Changes to a minibinder against an LprI-like domain from Bacteroidia

The target was the lysozyme inhibitor LprI-like N-terminal domain-containing protein from Bacteroidia.

Target sequence: MKKIRYITIFCLIHLSGNFAFGQSATEPQHETLETFREKLNYQYMNMPLEEKRFLIQYQTDTFRIESTYRRNSENCLNESGTTKCLEEKAEEYNTMVTKYYMMLNQMLDDEERVALKHSQRTWLSYKTGERDLLISINESDAAQNDDNLRREALIYLNITQSRLELLKEYILLQY

Starting binder sequence: NEKDKKEVEAALAPYAEFHSKEQLEDLANKALAKIKELLGDKEELTKSGKDKLRMFVFEEADK

The two are predicted to dock like this:
Amino acid sequence: MKKIRYITIFCLIHLSGNFAFGQSATEPQHETLETFREKLNYQYMNMPLEEKRFLIQYQTDTFRIESTYRRNSENCLNESGTTKCLEEKAEEYNTMVTKYYMMLNQMLDDEERVALKHSQRTWLSYKTGERDLLISINESDAAQNDDNLRREALIYLNITQSRLELLKEYILLQY
Amino acid sequence: NEKDKKEVEAALAPYAEFHSKEQLEDLANKALAKIKELLGDKEELTKSGKDKLRMFVFEEADK
């Protein structure tokens, strides 16, 4: 039996975050958006204003998605429910990709906008193709199980999150 | 149908800050027509259908 090992990718994405010291520090309380933004204002206090505003917006948008996922995951109590929560998170990241694409588009000149539009079209085609491949693999009788559907949802989410991170970096180049 | 409207709202949400009310209304009508094409007789879009809808809206928003 051949299984694709996606567990490492999933762990790496979640390990880039806040490594907390100690047992009580590793059990996250539901941090408020207000407290989170106060931390960001301090973290970025020496940063130029425009760049600071953008990064706070980016971090706020992703914080809201991750907070929603955490609250919803309390109701995602089995493999099927977990998959649905991951799919809903990916849809929110899809919305953010489009938002940040449009923000970058407004910052660029006409020639750069043509290149950006091509890049975005190519990425949308890539994402659709990868989803169709994963659906096809999972529709095989030999591959049908709830664990594989969860892994499909994770891979799709990771593709979408990676694009958002790239668009953030492209926007940062404008400052 | 209510599910179709929800899909259109989700697909158009990120464009709302960057387009006029008239542009968004036109996009919404086109997106609803596209959903009916993608959906056929099904009750809701497949995952692949949602990706195709996003591509369609992306192309139409440039107009």
């Amino acid at each position: 039996m051949k299984k694709i090992r996606y567990i490492t990718i999933f762990c790496l994405i979640h390990l880039s975050g806040n490594f907390a010291f100690g047992q009580s520090a590793t059990e996250p309380q539901h941090e408020t958006l207000e407290t989170f933004r106060e931390k960001l204002n301090y973290q970025y206090m020496n940063m130029p204003l425009e760049e600071k505003r953008f990064l706070i917006q980016y971090q706020t948008d992703t914080f809201r998605i991750e907070s929603t996922y955490r609250r919803n995951s309390e109701n995602c109590l089995n493999e099927s429910g977990t998959t649905k929560c991951l799919e809903e998170k990916a849809e929110e990241y899809n919305t953010m990709v489009t938002k940040y694409y449009m923000m970058l588009n407004q910052m660029l000149d006409d020639e750069e906008r043509v290149a950006l539009k091509h890049s975005q079209r190519t990425w949308l085609s890539y994402k659709t193709g990868e989803r169709d491949l994963l659906i096809s693999i999972n529709e095989s009788d030999a591959a049908q199980n709830d664990d594989n559907l969860r892994r499909e949802a994770l891979i799709y989410l990771n593709i979408t999150q990676s694009r958002l991170e790239l668009l953030k970096e492209y926007i940062l180049l404008q400052y | 149908n209510e599910k179709d409207k929800k899909e259109v709202e989700a697909a158009l949400a990120p464009y709302a800050e960057f387009h006029s009310k008239e542009q968004l209304e036109d996009l919404a009508n086109k997106a609803l027509a596209k959903i009916k094409e993608l959906l056929g007789d099904k009750e809701e879009l497949t995952k692949s259908g949602k990706d195709k809808l996003r591509m369609f809206v992306f192309e139409e928003a440039d107009k």

All structures and binding outcomes here are computational predictions, and none has been measured.

Trial 1. K47Y+S48H+D51M changed the binder's third helix. Lys47 had formed salt bridges with the target's Glu87 and Glu152, Ser48 had hydrogen-bonded to its Asp132, and Asp51 had paired with its Arg131. The result was a large predicted loss against the starting design. Tyr47 and Met51 lay against the target's Tyr156, and His48 hydrogen-bonded to Arg131 and Tyr156, but these contacts apparently could not replace the charge pairs.

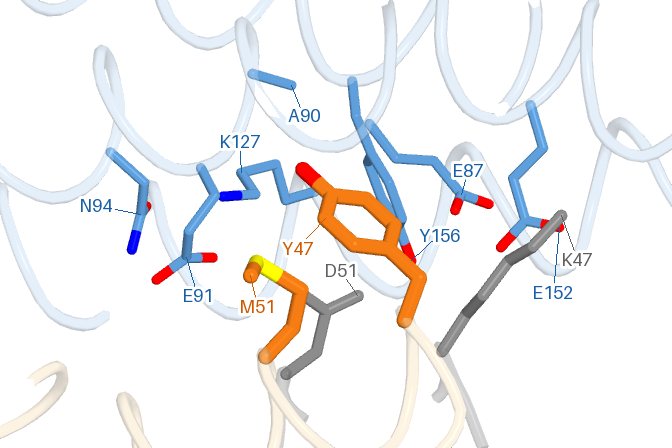
K47Y and D51M near the target's Glu87, Glu152 and Tyr156, with old side chains in gray, new ones in orange and target residues in blue. Only one of the repeated predictions is pictured each time, with dashes for its possible hydrogen bonds; some don't hold up in repeat predictions, and the text doesn't count them.

Trial 2. D51E+F58L altered the same helix, at Arg131's partner and at a ring nestled among the target's Tyr101, Lys117, Gln120, Arg121 and Leu124. The pair was predicted to be strongly deleterious. Glu51 kept the charge but paired with the target's Lys127 instead of Arg131, while Leu58 no longer reached Lys117. Either the longer acid or the smaller hydrophobe could have been responsible.

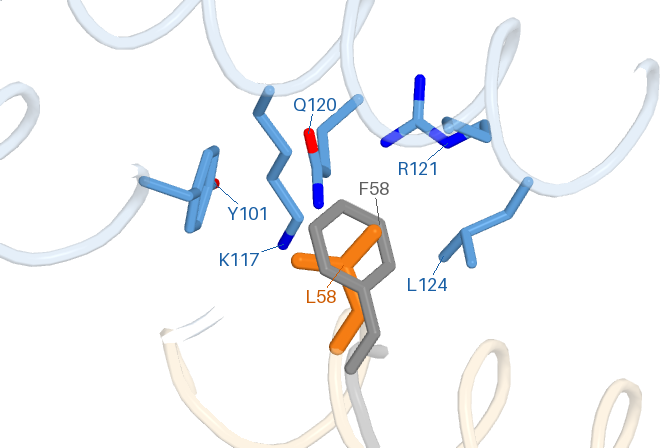
F58L among the target's Tyr101, Lys117, Gln120, Arg121 and Leu124.

Trial 3. In Y15F+F18Y+R54S, Tyr15 in the first helix had touched the target's Thr98 and Met102, and Phe18 in the following loop had covered its Met102, Met103 and Gln106. Arg54, in the third helix, had paired with the target's Glu91. A predicted loss followed. Phe15 kept its neighbors, but Tyr18 lost Met103 and Ser54 made no stable contact, making these two the likelier causes.

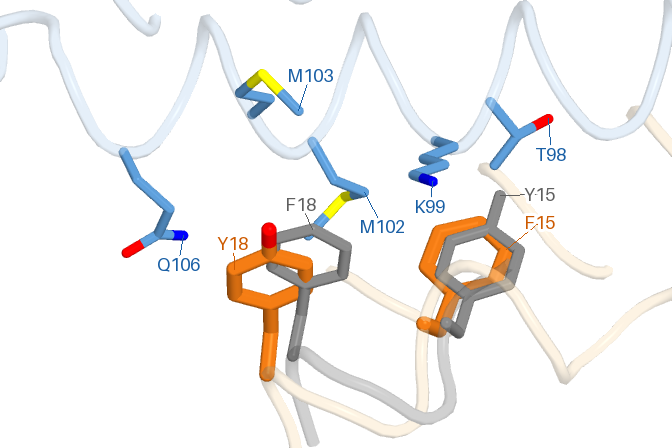
F18Y and Y15F beside the target's Thr98, Met102, Met103 and Gln106.

Trial 4. M55Q+E59I swapped polarity at two third-helix positions, where Met55 had rested on the target's Leu124 and Ser125 and Glu59 had paired with its Arg121. This gave a large predicted loss. Gln55 hydrogen-bonded to the target's Thr128 and Leu124 backbone, and Ile59 touched Arg121 without complementing its charge. These sites seemed to prefer the original arrangement, hydrophobic at 55 and acidic at 59.

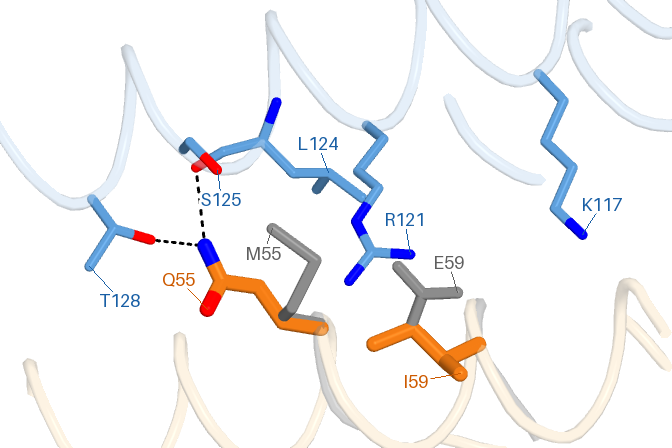
M55Q and E59I near the target's Arg121, Leu124, Ser125 and Thr128.

Trial 5. E17L+K47F+E59R replaced loop residue Glu17, which had only grazed the target's Lys99, along with Lys47 and Glu59, the partners of its Glu87/Glu152 pair and Arg121. The combination was predicted to be strongly deleterious. The binder could not be placed reliably, so its new contacts were unknown. Removing a complementary charge at 47 and reversing one at 59 were plausible causes.

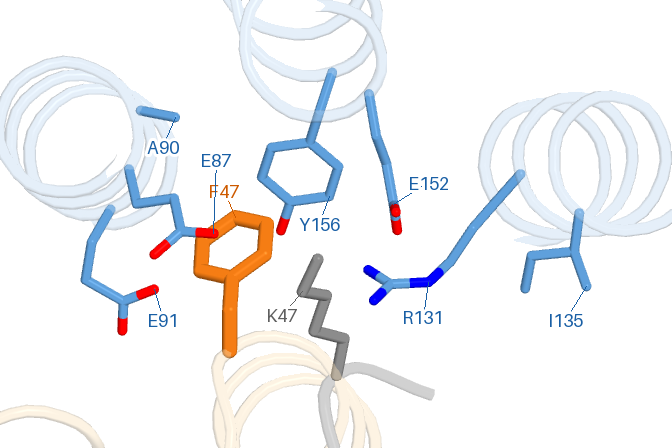
K47F with the target's Glu87, Arg131, Glu152 and Tyr156.

Trial 6. E59M+D62I removed the acids near the binder's C-terminus, which had formed salt bridges with the target's Arg121 and Lys117, respectively. The predicted loss was large. Met59 lay against both basic side chains and Ile62 against Lys117, but nonpolar contact with these residues apparently did not make up for leaving both without an acidic partner.

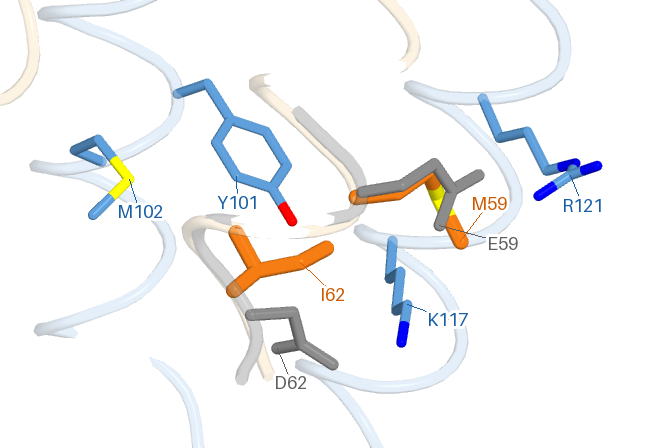
D62I and E59M near the target's Lys117 and Arg121.

Trial 7. F18L+F58H+D62L replaced the ring over the target's Met102 and Met103, the ring beside its Tyr101 and Leu124, and the acid facing its Lys117. Together they produced a large predicted loss. The binder adopted a different pose, with Leu18 disengaged, His58 hydrogen-bonded to the target's Gln120, and Leu62 against Lys117, Gln120 and Leu124. The two phenylalanines may have helped fix the original orientation.

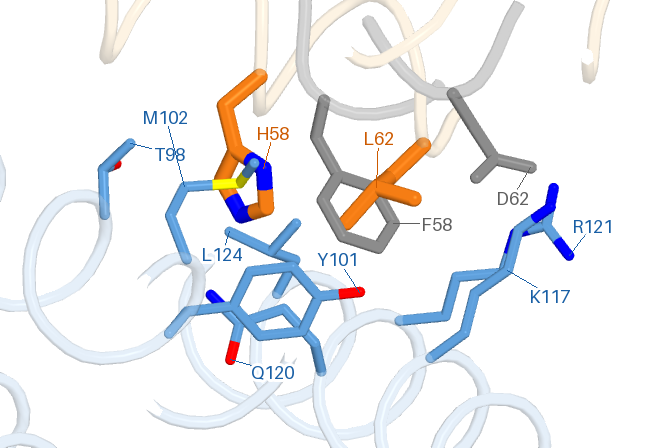
F58H and D62L with the target's Tyr101, Lys117, Gln120 and Leu124.

Trial 8. E43D+E44M changed two glutamates in the loop before the binder's third helix, neither in stable contact with the target. The pair was predicted to be beneficial and became the incumbent. The new residues also stayed clear of the target. Binder Glu59 now lay more closely against the target's Arg121, but the contacts did not really explain the gain.

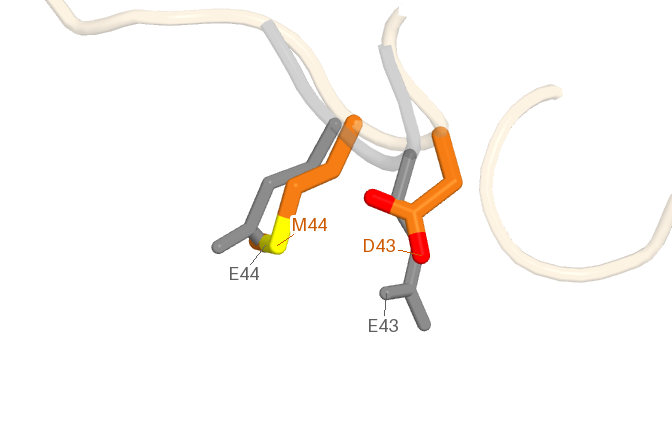
E43D and E44M, with no target residue close enough to be drawn.

Trial 9. F18L+K50R altered the loop ring that had covered the target's Met102, Met103 and Gln106, plus a third-helix lysine at the edge of its Glu91. Relative to the new incumbent, this was a large predicted loss. Arg50 remained just as peripheral, whereas Leu18 lost Met103. That pointed to the missing ring, which suits flexible methionine surfaces, although the change was not isolated.

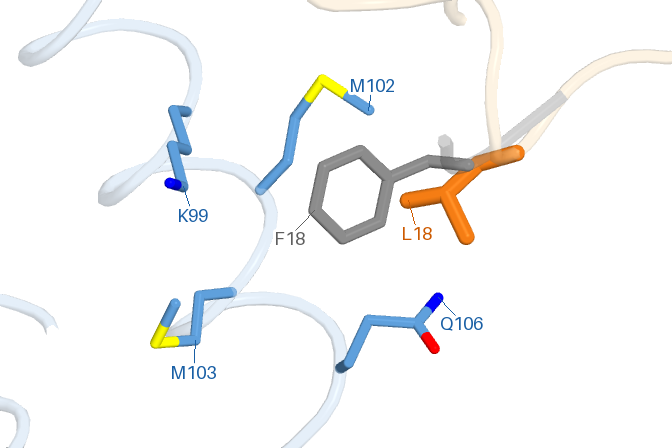
F18L beside the target's Met102, Met103 and Gln106.

Trial 10. T46S+R54Q+E59D changed loop residue Thr46, which had no lasting target contact, and Glu59, the partner of the target's Arg121. Arg54 had paired with the target's Glu91 but also sat near its like-charged Lys127. The set brought a predicted gain and was carried forward. Ser46 stayed off the interface and Asp59 kept its salt bridge. Gln54 hydrogen-bonded to the target's Asn94 and Lys127 and touched Leu124, while binder Asp51 now paired with Lys127 too. Relieving repulsion while retaining contact, which Ser54 had not managed, may have helped.

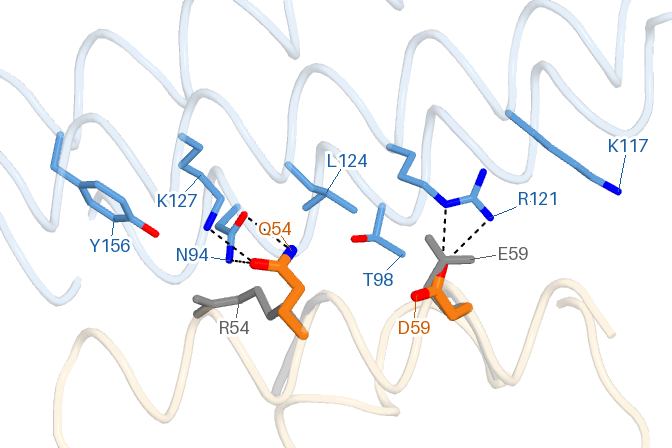
R54Q and E59D near the target's Asn94, Arg121, Leu124 and Lys127.

Trial 11. F18I+D51P+D62S removed the ring over the target's methionines, the acid bridging its Lys127 and Arg131, and the acid then paired with its Lys117 and Arg121. The changes were predicted to be strongly deleterious, and no dependable binding orientation emerged. Besides removing a charge, proline could have distorted the third helix, since it lacks a backbone amide hydrogen.

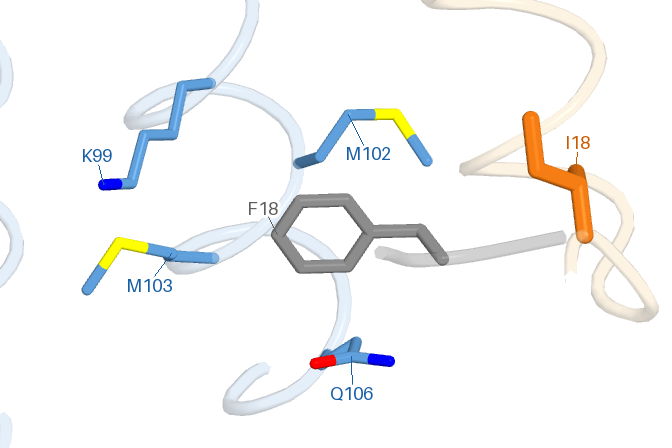
F18I, with the variant laid onto the earlier design's pose, near the target's Met102, Met103 and Gln106.

Trial 12. M55I+D62M revisited the third helix, where Met55 had touched the target's Leu124 and Ser125 and Asp62 had paired with its Lys117 and Arg121. A predicted gain made this the incumbent. Ile55 lay against Arg121 and Leu124. Met62 reached the target's Tyr101 and Met102, kept contact with Lys117 and added a backbone hydrogen bond there. Reaching this hydrophobic surface, which Ile62 and Leu62 had missed, may have outweighed the lost salt bridges, though Ile55 could share the credit.

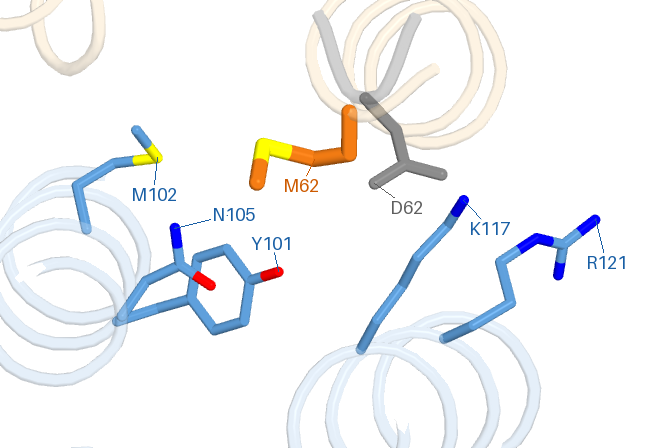
D62M among the target's Tyr101, Met102, Lys117 and Arg121.

Trial 13. P14A+D51P+F58L replaced first-helix Pro14, which had rested against the target's Thr95, Thr98 and Lys99, together with the acid at its Lys127 and Arg131 and the ring beside its Tyr101. The outcome was a large predicted loss. As in the other Pro51 trial, the binder's placement was uncertain, consistent with a disrupted helix, though the two smaller hydrophobes may also have contributed.

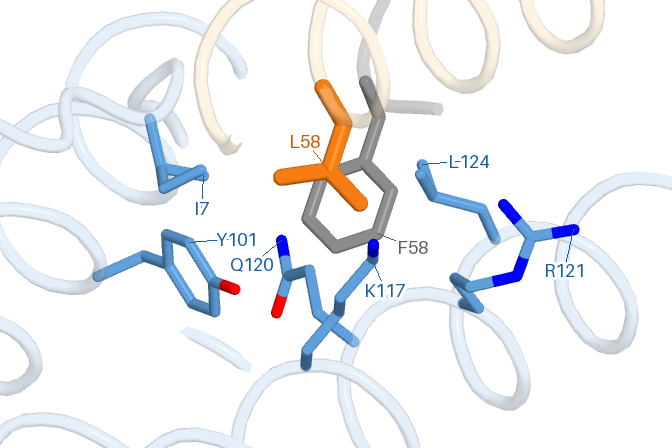
F58L with the target's Tyr101, Lys117, Gln120, Arg121 and Leu124.

Trial 14. F18M+I55D changed the ring on the target's Met102, Met103 and Gln106 and the isoleucine against its Arg121 and Leu124. This was predicted to be strongly deleterious. Met18 missed Met103, and Asp55 traded its nonpolar contacts for a hydrogen bond to the target's Thr128, while binder Pro14 lost Thr95 and Lys99. As with Gln55, polar bonding seemed a poor substitute for covering Leu124.

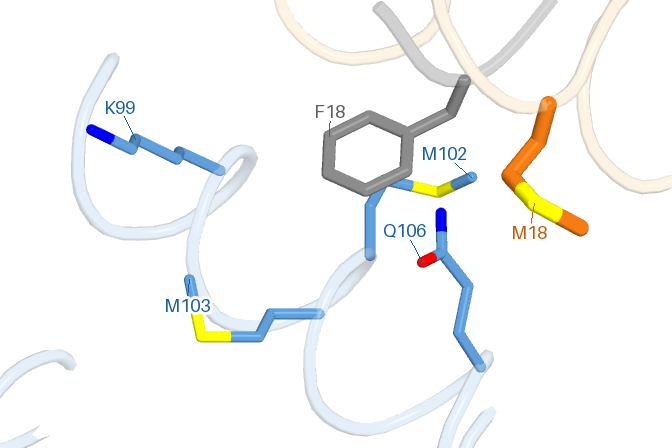
F18M near the target's Met102, Met103 and Gln106.

Trial 15. K47L+Q54E removed the lysine paired with the target's Glu87 and Glu152 and put a charge on the glutamine bonded to its Asn94 and Lys127. There was a predicted loss. Leu47 retained only contact with the target's Arg131, and binder Ser48 lost its bond to Asp132. Glu54 paired with Lys127, but binder Asp51 stopped doing so, so the new salt bridge probably just displaced an existing one.

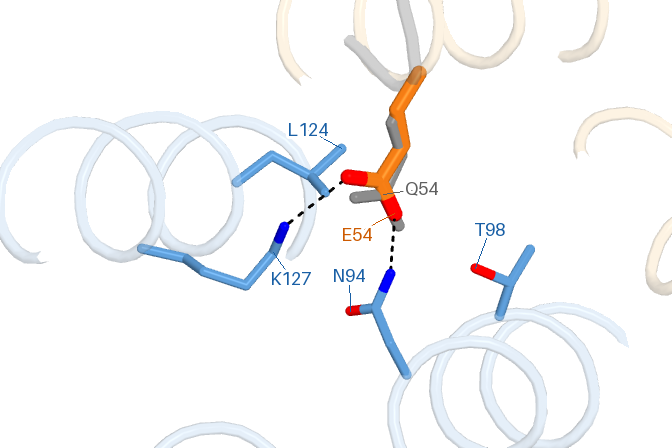
Q54E beside the target's Asn94, Leu124 and Lys127.

Trial 16. K47L+F58Y again removed the partner of the target's Glu87 and Glu152, and added a hydroxyl to the ring between its Tyr101 and Leu124. This time the predicted loss was large. Leu47 made no salt bridges. Tyr58 hydrogen-bonded to the target's Tyr101 and Lys117 backbone, but binder Met62 lost its side-chain contact with Lys117. Since the previous trial shared Leu47, the deeper loss suggested that tyrosine fitted poorly here.

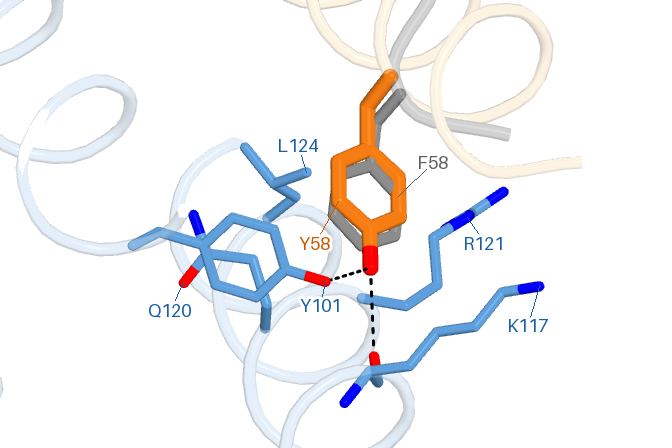
F58Y among the target's Tyr101, Lys117, Gln120, Arg121 and Leu124.

Trial 17. Q23K+A31G+S48T changed two second-helix residues that had no stable target contact, and the serine hydrogen-bonded to the target's Asp132. The set was predicted to be neutral, and the incumbent stayed. Lys23 and Gly31 remained away from the target, while Thr48 preserved the hydrogen bond, suggesting that either small hydroxyl side chain could serve.

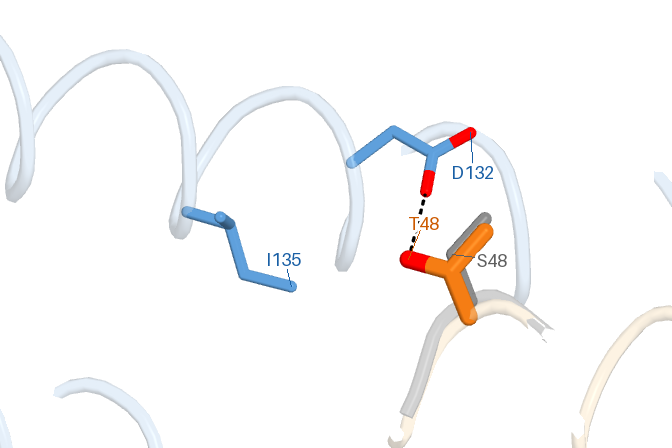
S48T beside the target's Asp132 and Ile135.

Trial 18. K47E+D51S reversed the charge facing the target's Glu87 and Glu152 and removed the acid between its Lys127 and Arg131. A large predicted loss resulted. Glu47 paired with Arg131, but Ser51 kept only its contact with the target's Thr128. The new pairing apparently could not compensate for dismantling the original charge network.

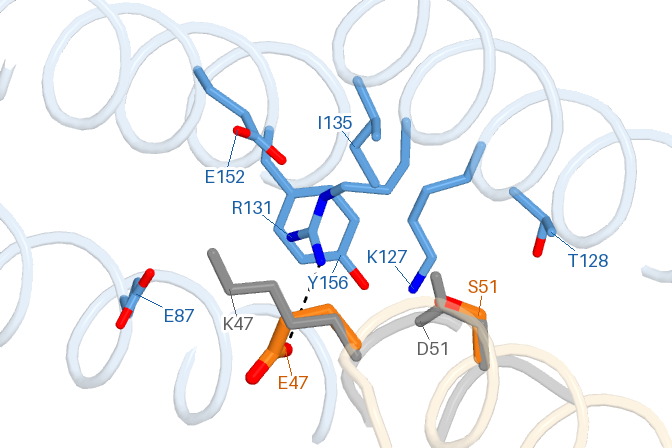
K47E and D51S near the target's Glu87, Lys127, Arg131 and Glu152.

The best design was the incumbent from trial 12, carrying E43D+E44M+T46S+R54Q+M55I+E59D+D62M. It showed a large predicted gain over the start, with a confidently modelled interface.

Final binder sequence: NEKDKKEVEAALAPYAEFHSKEQLEDLANKALAKIKELLGDKDMLSKSGKDKLQIFVFDEAMK

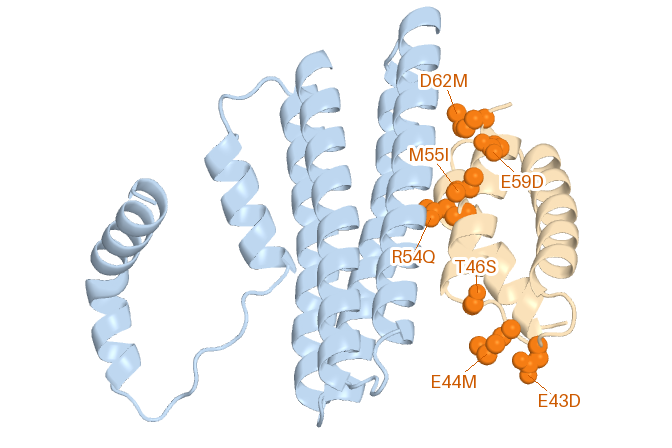
The final complex, with the target in pale blue, the binder in pale orange and side chains that differ from the start as orange spheres.

The predictions favored a binder whose third helix matches the target's charges and covers the nonpolar surface between them. At one end, that meant Lys47 for the target's Glu87 and Glu152, serine or threonine at 48 for Asp132, the short acid Asp51 for Lys127 and Arg131, and neutral Gln54 for Asn94 and Lys127. Further along, it meant a hydrophobe such as Ile55 on the target's Leu124, Phe58 between Tyr101 and Leu124, an acid at 59 for Arg121, and Met62 reaching Tyr101 and Met102. Alongside this helix, binder Pro14, Tyr15 and Phe18 covered the target's surface from Thr95 to Gln106, with only phenylalanine at 18 seen to reach Met103.

The predictions disfavored replacing Phe18, Lys47, Asp51 or Phe58, even conservatively, as well as proline within the third helix, polar residues at 55 and loss of the acid at 59. New hydrogen bonds rarely repaid a lost charge pair or hydrophobic contact. Because every trial combined changes, these preferences for individual positions remain inferences.